A nanobody against a Burkholderiales SmpA/OmlA lipoprotein

This site asks a binder to cover nonpolar surface while accommodating the charges beside it. The target is a lipoprotein SmpA/OmlA domain-containing protein from Burkholderiales. Its strands present methionine, proline and valine along with arginine and aspartate, and its helices are similarly mixed. Burying such a surface takes water away from polar groups, which then need new partners.

Target sequence: MRRWWILIVLSLAACAAPPPLPGQPEAEVLARWGTPTARYAMPGGVTRLEFATGPYGRTTWMVDVDAAGRVTAANQVLNEASFAAFQAHAAGMTREQLLRTLGTPGERRSGGWQGGEVWSWRYPTNDCLWFQVSIGADGIVRDGAYGIDPRCDAPSDRAPQ

Starting nanobody (VHH): EVQLQASGGGFVQPGGSLRLSCAASGSLSSLYAVGWFRQAPGKEREFVSAIELLLGGNSYYADSVKGRFTISRDNSKNTVYLQMNSLRAEDTATYYCAPIKFGGDEPDYDYWGQGTQVTVSS

Modelled complex:
């Protein structure tokens, strides 16, 4: 009697689910990615759904859905191209525009003697950097710049790298 | 303070095309979004289209113009454009462009410019 040996190779393949595609129903996005971390009203009855992974995660997906509940755009906004585009438009940006641009920050702190605040985002990088935005007490963005990520100097359960 | 001025209106036959221009008095890079709005006689002003000036420059359209109108920008000319194709009689209105401060359909009223008339008639 020949027994056929089926070797089941358990591969730890990364889940390669694509980002949401234009025309996809919102319900499918929510089924895969769960509850958005925030929602923002956009022009034309569009809602921007935020899927932030901060403070320890390094991605934030912004998924725009139209009034019919269909995806119109999906972008991972925490990257150097987005930060460069933000820096070109930083002067006079409001807190609400900043949220629609980069999303909920991973960390906030009160800033300096001026009574403002500093918002910080981690992003996919091999460098010990995060992106920081200074906001005045008037709620108006002053600038955005890279800084040294303080997590690089301390052990983290999530970051063995 | 950036001011926006709409121009390029005119008379067009049904099925025709027209391109509107929204020229900025200052830098477009100081704005976060620009919207097109229209008002027909006896009607309320309604949203037509918008473009974000940050990140990927996402574009937004009212259902009534989707697939017929295209919004775009040219930073070197400091101008936002509205390309209107397959025009219909119901597109007849005064068209305005204005800054949008955040994601509502409401313009920033401090930046209302003069409108430009679009008339679609056979």
């Amino acid at each position: 009697m020949r027994r056929w040996w089926i070797l089941i190779v358990l591969s730890l393949a990364a889940c390669a689910a694509p980002p949401p595609l234009p025309g996809q129903p919102e319900a499918e996005v929510l089924a895969r990615w769960g509850t958005p971390t925030a929602r923002y009203a956009m022009p034309g009855g569009v809602t921007r759904l935020e899927f932030a992974t901060g403070p320890y995660g390094r991605t934030t997906w912004m998924v725009d859905v139209d009034a019919a509940g269909r995806v119109t755009a999906a972008n991972q906004v925490l990257n150097e191209a987005s930060f460069a585009a933000f820096q070109a438009h930083a002067a006079g940006m409001t807190r609400e525009q900043l949220l629609r641009t980069l999303g909920t920050p991973g960390e906030r702190r009160s800033g300096g003697w001026q009574g403002g605040e500093v918002w910080s985002w981690r992003y996919p990088t091999n460098d010990c950097l995060w992106f920081q935005v200074s906001i005045g007490a008037d709620g108006i963005v002053r600038d955005g710049a890279y800084g040294i990520d303080p997590r690089c100097d301390a052990p983290s359960d999530r970051a063995p790298q | 303070e950036v001011q926006l001025q709409a121009s390029g209106g005119g008379f067009v036959q049904p099925g025709g095309s027209l391109r509107l221009s929204c020229a900025a008095s200052g830098s477009l890079s100081s704005l976060y979004a620009v919207g097109w709005f229209r008002q027909a006689p006896g009607k309320e002003r309604e949203f037509v289209s918008a473009i974000e000036l940050l990140l990927g420059g996402n574009s937004y359209y009212a259902d009534s113009v989707k697939g017929r109108f295209t919004i775009s920008r040219d930073n070197s000319k400091n101008t936002v454009y509205l390309q209107m194709n397959s025009l219909r009689a119901e597109d007849t209105a005064t068209y305005y462009c204005a800054p949008i401060k955040f994601g509502g359909d409401e313009p920033d009223y401090d930046y209302w410019g003069q409108g430009t008339q679009v008339t679609v008639s056979s």

Numbering is sequential along each chain and follows no antibody scheme. All structures here are computer models, and the binding effects are predicted from them, not measured. Each variant is made from the baseline, the best design so far, and compared with it.

Entry: Y32R, binder against the target, is a large predicted regression from the baseline. In CDR1, the binder's Y32 hydrogen-bonds to the backbone of target H89 and rests against H89 and M93. With arginine, the model finds no reliable pose. Losing the ring's packing may be the cause, but there are no new contacts to check this against.

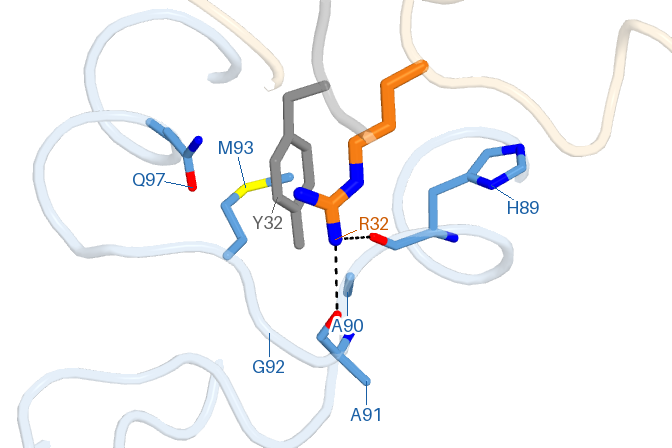
Y32R near target H89, M93 and Q97, with the old side chain gray, the new one orange and target residues blue. The close-ups each come from a single predicted structure, whose polar contacts are dashed; the text follows the consensus of the predictions, so the two can differ.

After G104Y, the binder is predicted to bind more loosely. Its CDR3 glycine only grazes target P43, and the tyrosine finds no lasting partner, so the swap adds bulk without adding packing.

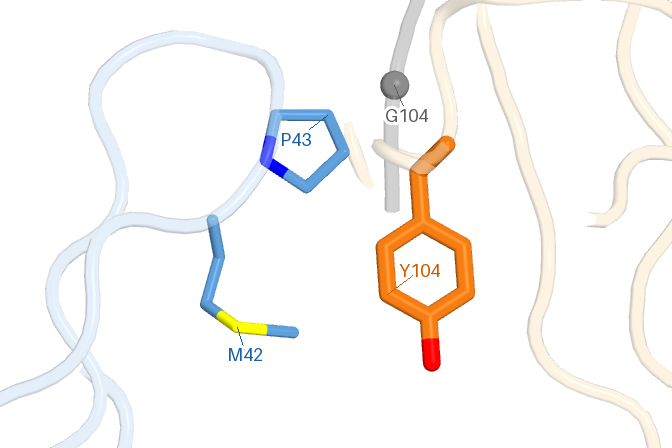
G104Y near target M42 and P43, with the old binder laid onto the new pose.

The binder bearing L53Y and G104Y is expected to engage the target less tightly than the baseline does. Position 53 in CDR2 makes no steady contact as either residue. Y104 this time lies against target M42 and P43, so the contacts do not explain the loss.

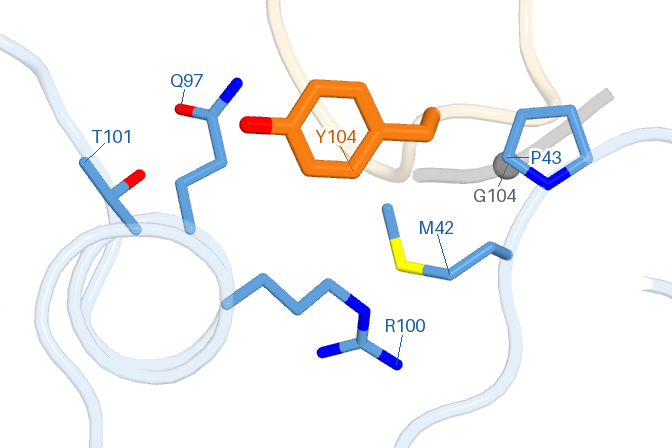
G104Y in the double variant near target M42, P43 and R100, with the old binder laid onto the new pose.

With N58I in place, predicted binding falls. The CDR2 asparagine hydrogen-bonds to target D64, whereas isoleucine merely brushes target R48, D64 and N75. The binder's Y60 also loses its bond to D64. This patch seems to need a polar partner, which a hydrocarbon side chain cannot supply.

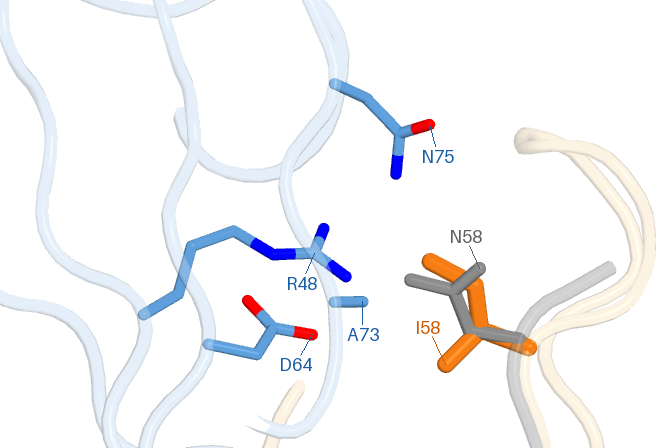
N58I near target R48, D64 and N75.

Entry: G104P is a predicted improvement on the baseline. The light touch of the binder's glycine on target P43 gives way to no steady contact. Proline restricts the backbone and may hold CDR3 in a useful shape, as tyrosine would not. The swap is carried forward.

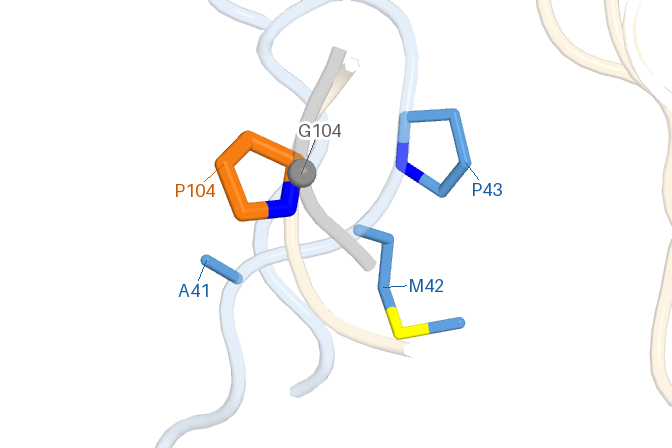
G104P near target A41, M42 and P43.

After A33G, the binder likely binds tighter, according to the model. Neither residue at this CDR1 position keeps contact with the target. Removing the methyl group may let the loop settle differently, though the contacts cannot confirm it. The baseline now carries A33G and G104P.

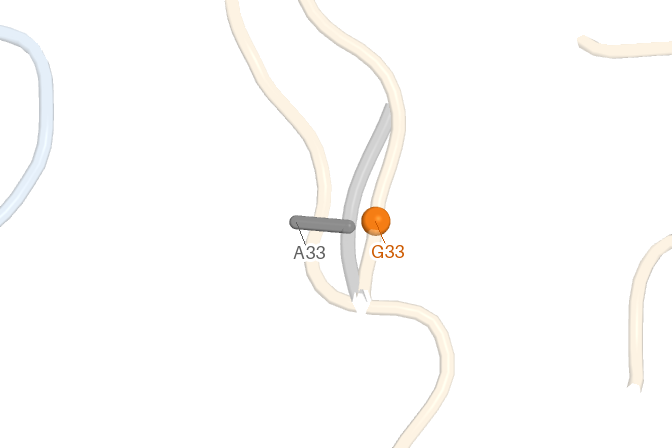
A33G, with no target residue close enough to draw.

The binder bearing F102W is predicted to engage the target far less tightly than the baseline does. In CDR3, F102 reaches target M42 on the strands and Q97 and R100 on a helix. Tryptophan packs only against M42 and P43. Binder A50 also leaves target P43, although binder N58 gains a hydrogen bond to target N75. The larger ring may be the wrong shape to span both surfaces.

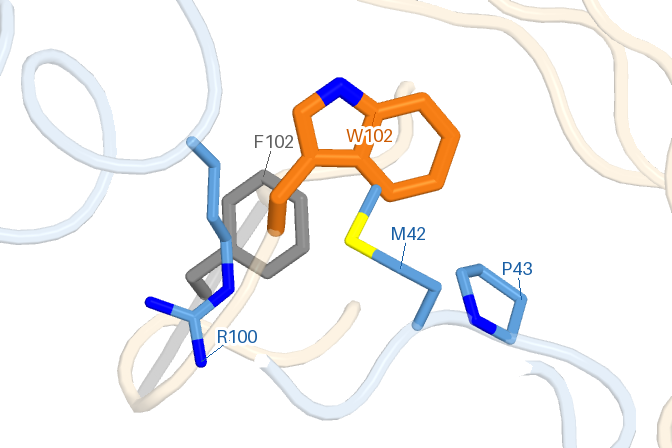
F102W near target M42, P43 and R100, with the old binder laid onto the new pose.

With E106V in place, computed binding falls sharply. Neither side chain at this CDR3 position holds a target contact, yet the pose shifts. Binder Y32 moves from target Q97 to H89 and M93, and binder L54 picks up target A85. Meanwhile binder F102 loses target Q97, and binder A50 loses target P43. The effect looks indirect, perhaps through loop shape.

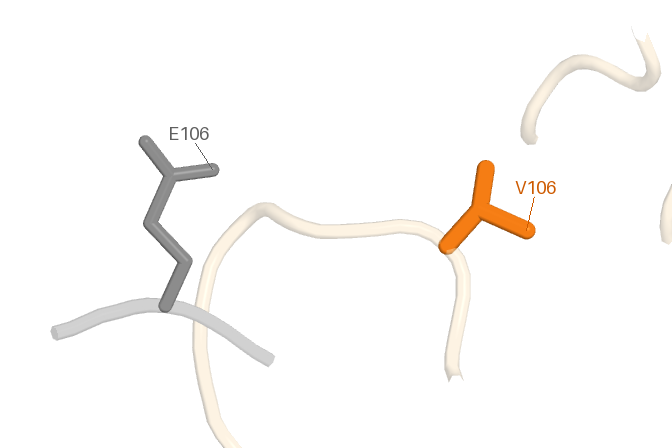
E106V, with the old binder laid onto the new pose and no target residue close enough to draw.

Entry: Y109I is a predicted regression from the baseline. This CDR3 position also lacks a steady target partner before and after. The pose shifts similarly, with binder Y32 and F102 both leaving target Q97, which binder K101 now touches. The tyrosine may support the loop from within the nanobody.

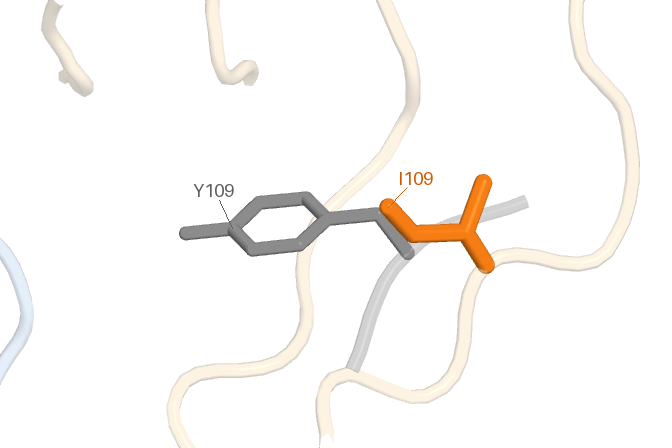
Y109I, with the old binder laid onto the new pose and no target residue in range.

After F102L, the binder is expected to bind more loosely. Leucine keeps the CDR3 contacts with target Q97 and R100 but loses M42. Tryptophan keeps the opposite side, which suggests that phenylalanine is the best shaped of the three to bridge them.

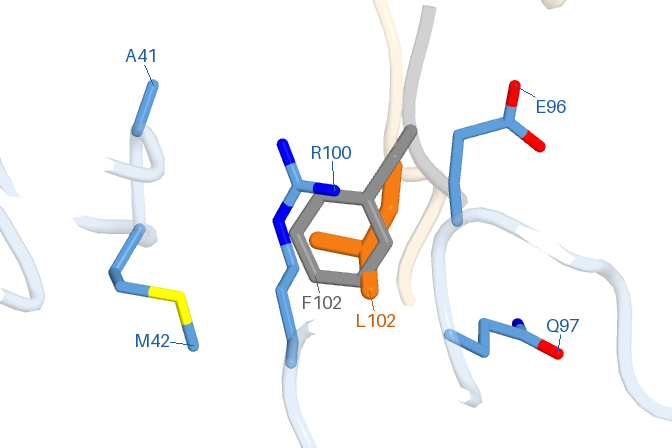
F102L near target M42, Q97 and R100.

The binder bearing Y32R and L54W is predicted to engage the target more tightly than the baseline does. In CDR2, L54 rests only on target H89, while W54 spreads over target A85, F86, H89, A90, M93 and T101. A broad indole ring is a plausible match for this largely nonpolar patch. In CDR1, Y32's packing against target Q97 gives way to a hydrogen bond from R32 to target T101, though R32 also sits near the like charge of target R48.

Elsewhere, binder S30, N58 and K101 gain contacts with target H89, N75 and Q97, respectively, and binder E52 no longer crowds the negative charge of target D64. Binder S29 loses a backbone hydrogen bond to target H89, and binder A50 leaves target P43. The swaps arrive together, so neither takes sole credit, and the earlier result for Y32R suggests that its effect depends on context. Both join the baseline.

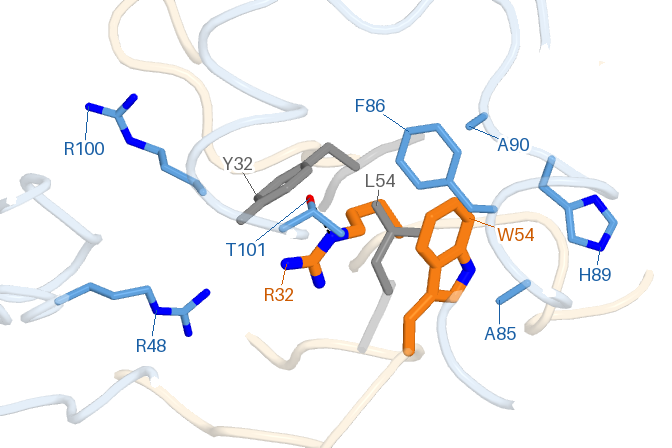
L54W and Y32R near target R48, A85, F86, H89 and T101.

With S30H in place, predicted binding falls steeply. Both residues at this CDR1 position touch target H89, but binder W54 loses target A90, and binder E52 again approaches target D64. The bulkier histidine may disturb the seating of the tryptophan, which shares H89.

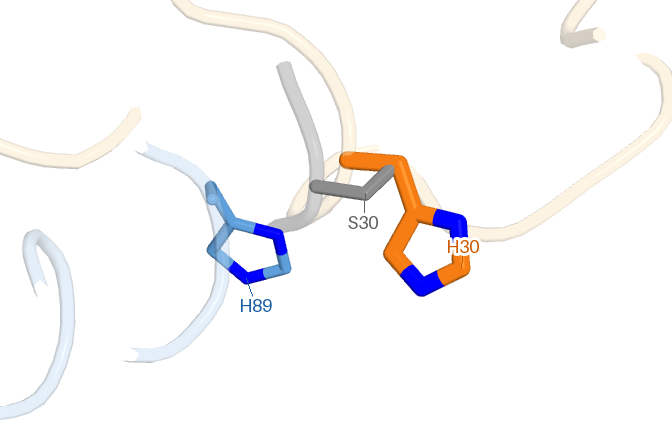
S30H beside target H89.

Entry: W54F with P104G is a large predicted regression from the baseline. In that baseline, binder W54 covers the patch around target F86, and binder P104 now lies against target E96 and R100. The variant yields no dependable pose. A smaller ring and a looser CDR3 could each contribute, and this pair cannot separate them.

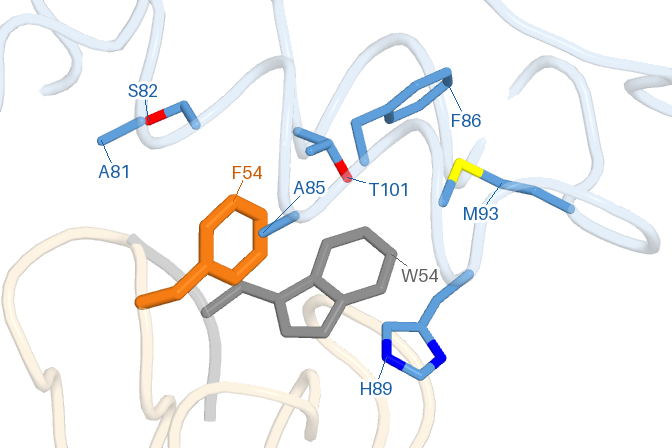
W54F in the double variant near target A85, F86, H89, M93 and T101.

After P104Y, the binder is predicted to bind far more loosely. The proline that meets target E96 and R100 is gone, and the model cannot place the binder with confidence. This fits the idea that CDR3 benefits from a compact, constrained residue here.

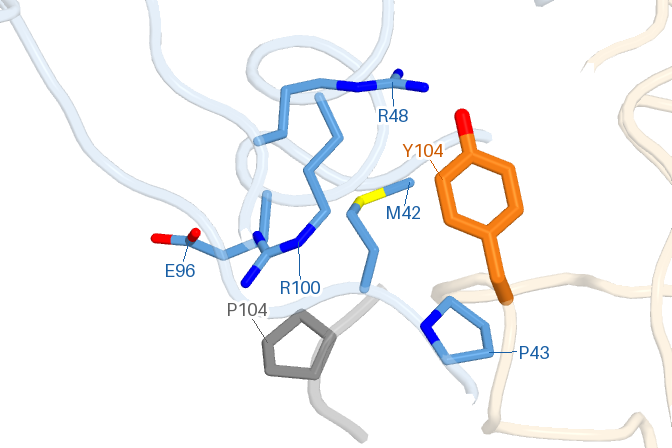
P104Y near target P43, E96 and R100, with the variant laid onto the earlier pose.

The binder bearing W54R is expected to engage the target much less tightly than the baseline does. No convincing pose emerges. Arginine is long, but its charge and flexible chain probably make a poor substitute for an indole against target A85, F86, A90 and M93.

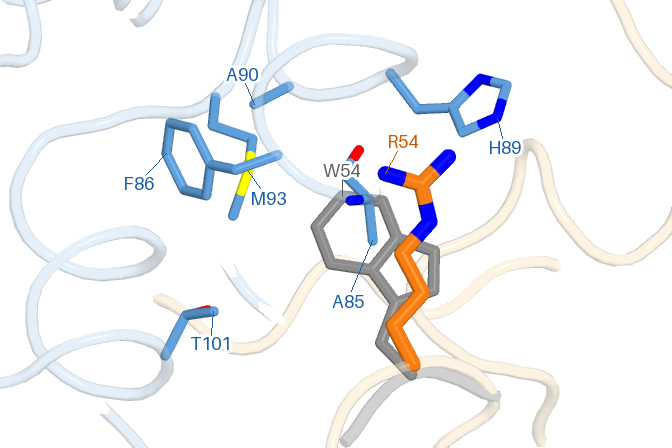
W54R near target A85, F86, H89 and M93, with the variant laid onto the earlier pose.

With W54F alone in place, modelled binding falls sharply. Phenylalanine retains target A85 and T101 but loses F86, H89, A90 and M93. Binder R32 replaces S30 against target H89, and binder E52 nears target D64. This swap isolates position 54 and suggests that aromatic character is not enough without the reach of tryptophan.

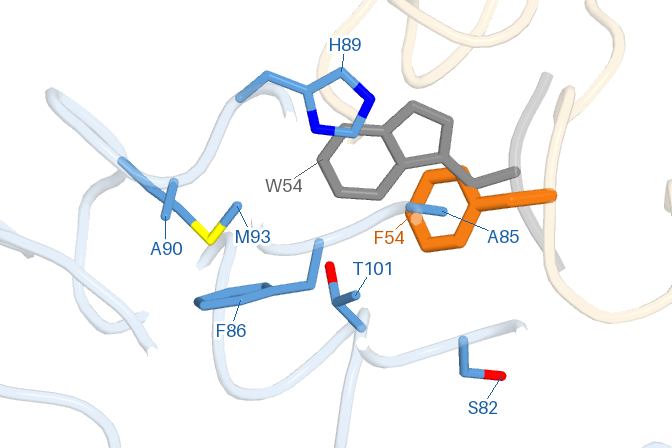
W54F near target A85, F86, H89, A90, M93 and T101.

Entry: I100L is a large computed regression from the baseline. In CDR3, I100 only skims target P43, and leucine makes no steady contact. The pose shifts: binder F47 leaves target G44, binder K66 bonds to that residue's backbone, and binder F102 reaches target G92. Binder S30 trades packing for a backbone hydrogen bond to target H89. Since the two side chains are isomers, the position of the branch may matter to how the loop sits.

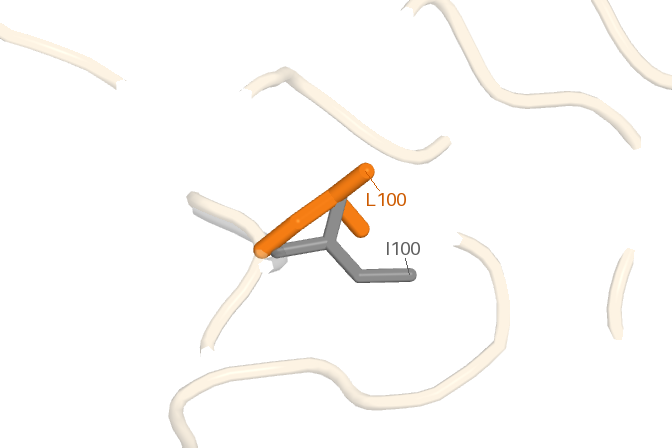
I100L, with the old binder laid onto the new pose and no target residue near enough to show.

After G56R, the binder is predicted to bind much more loosely. Either residue at this CDR2 position just grazes target N75. However, binder W54 loses target H89 and A90, and binder E52 comes close to target D64. Glycine may permit a turn that seats the nearby tryptophan.

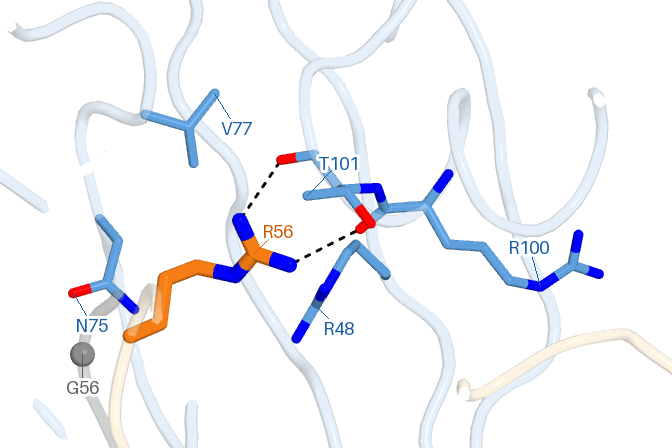
G56R near target R48, N75 and V77.

The best design overall carries Y32R, A33G, L54W and G104P. It is predicted to bind far better than the starting nanobody, and its interface is modelled with confidence.

Final sequence: EVQLQASGGGFVQPGGSLRLSCAASGSLSSLRGVGWFRQAPGKEREFVSAIELWLGGNSYYADSVKGRFTISRDNSKNTVYLQMNSLRAEDTATYYCAPIKFGPDEPDYDYWGQGTQVTVSS

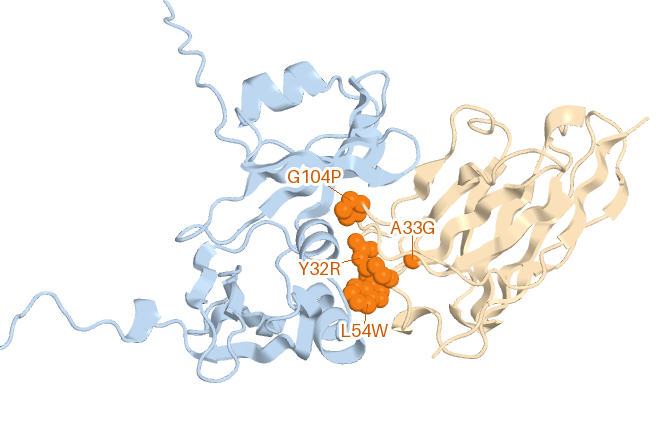
The whole final complex, with the target pale blue, the binder pale orange and the side chains that differ from the start as orange spheres.

The predictions favor a binder that covers both nonpolar patches and supplies polar partners for the charged residues beside them. On the helical side, they favor tryptophan at binder position 54, spread over target A85, F86, H89, A90, M93 and T101, with small residues at binder positions 30 and 56. Binder R32, bonded to target T101, is supported only in the company of W54. On the strands, the binder's framework aromatics F47 and Y60 cover the area around target P43, and its E52 forms a salt bridge with target R48, though no swap tests these three. Binder position 58 is best served by a hydrogen-bonding side chain facing target D64 and N75.

In the binder's CDR3, the models prefer phenylalanine at 102 and proline at 104. They also favor G33, I100, E106 and Y109, which may act through loop shape, although E106 does hydrogen-bond to target Q97 in the final model. They disfavor a smaller ring or a positive charge at binder position 54, added bulk at 30, 56 or 104, and a hydrocarbon side chain at 58. Even a conservative swap in CDR3, at a residue that hardly meets the target, can carry a large predicted cost.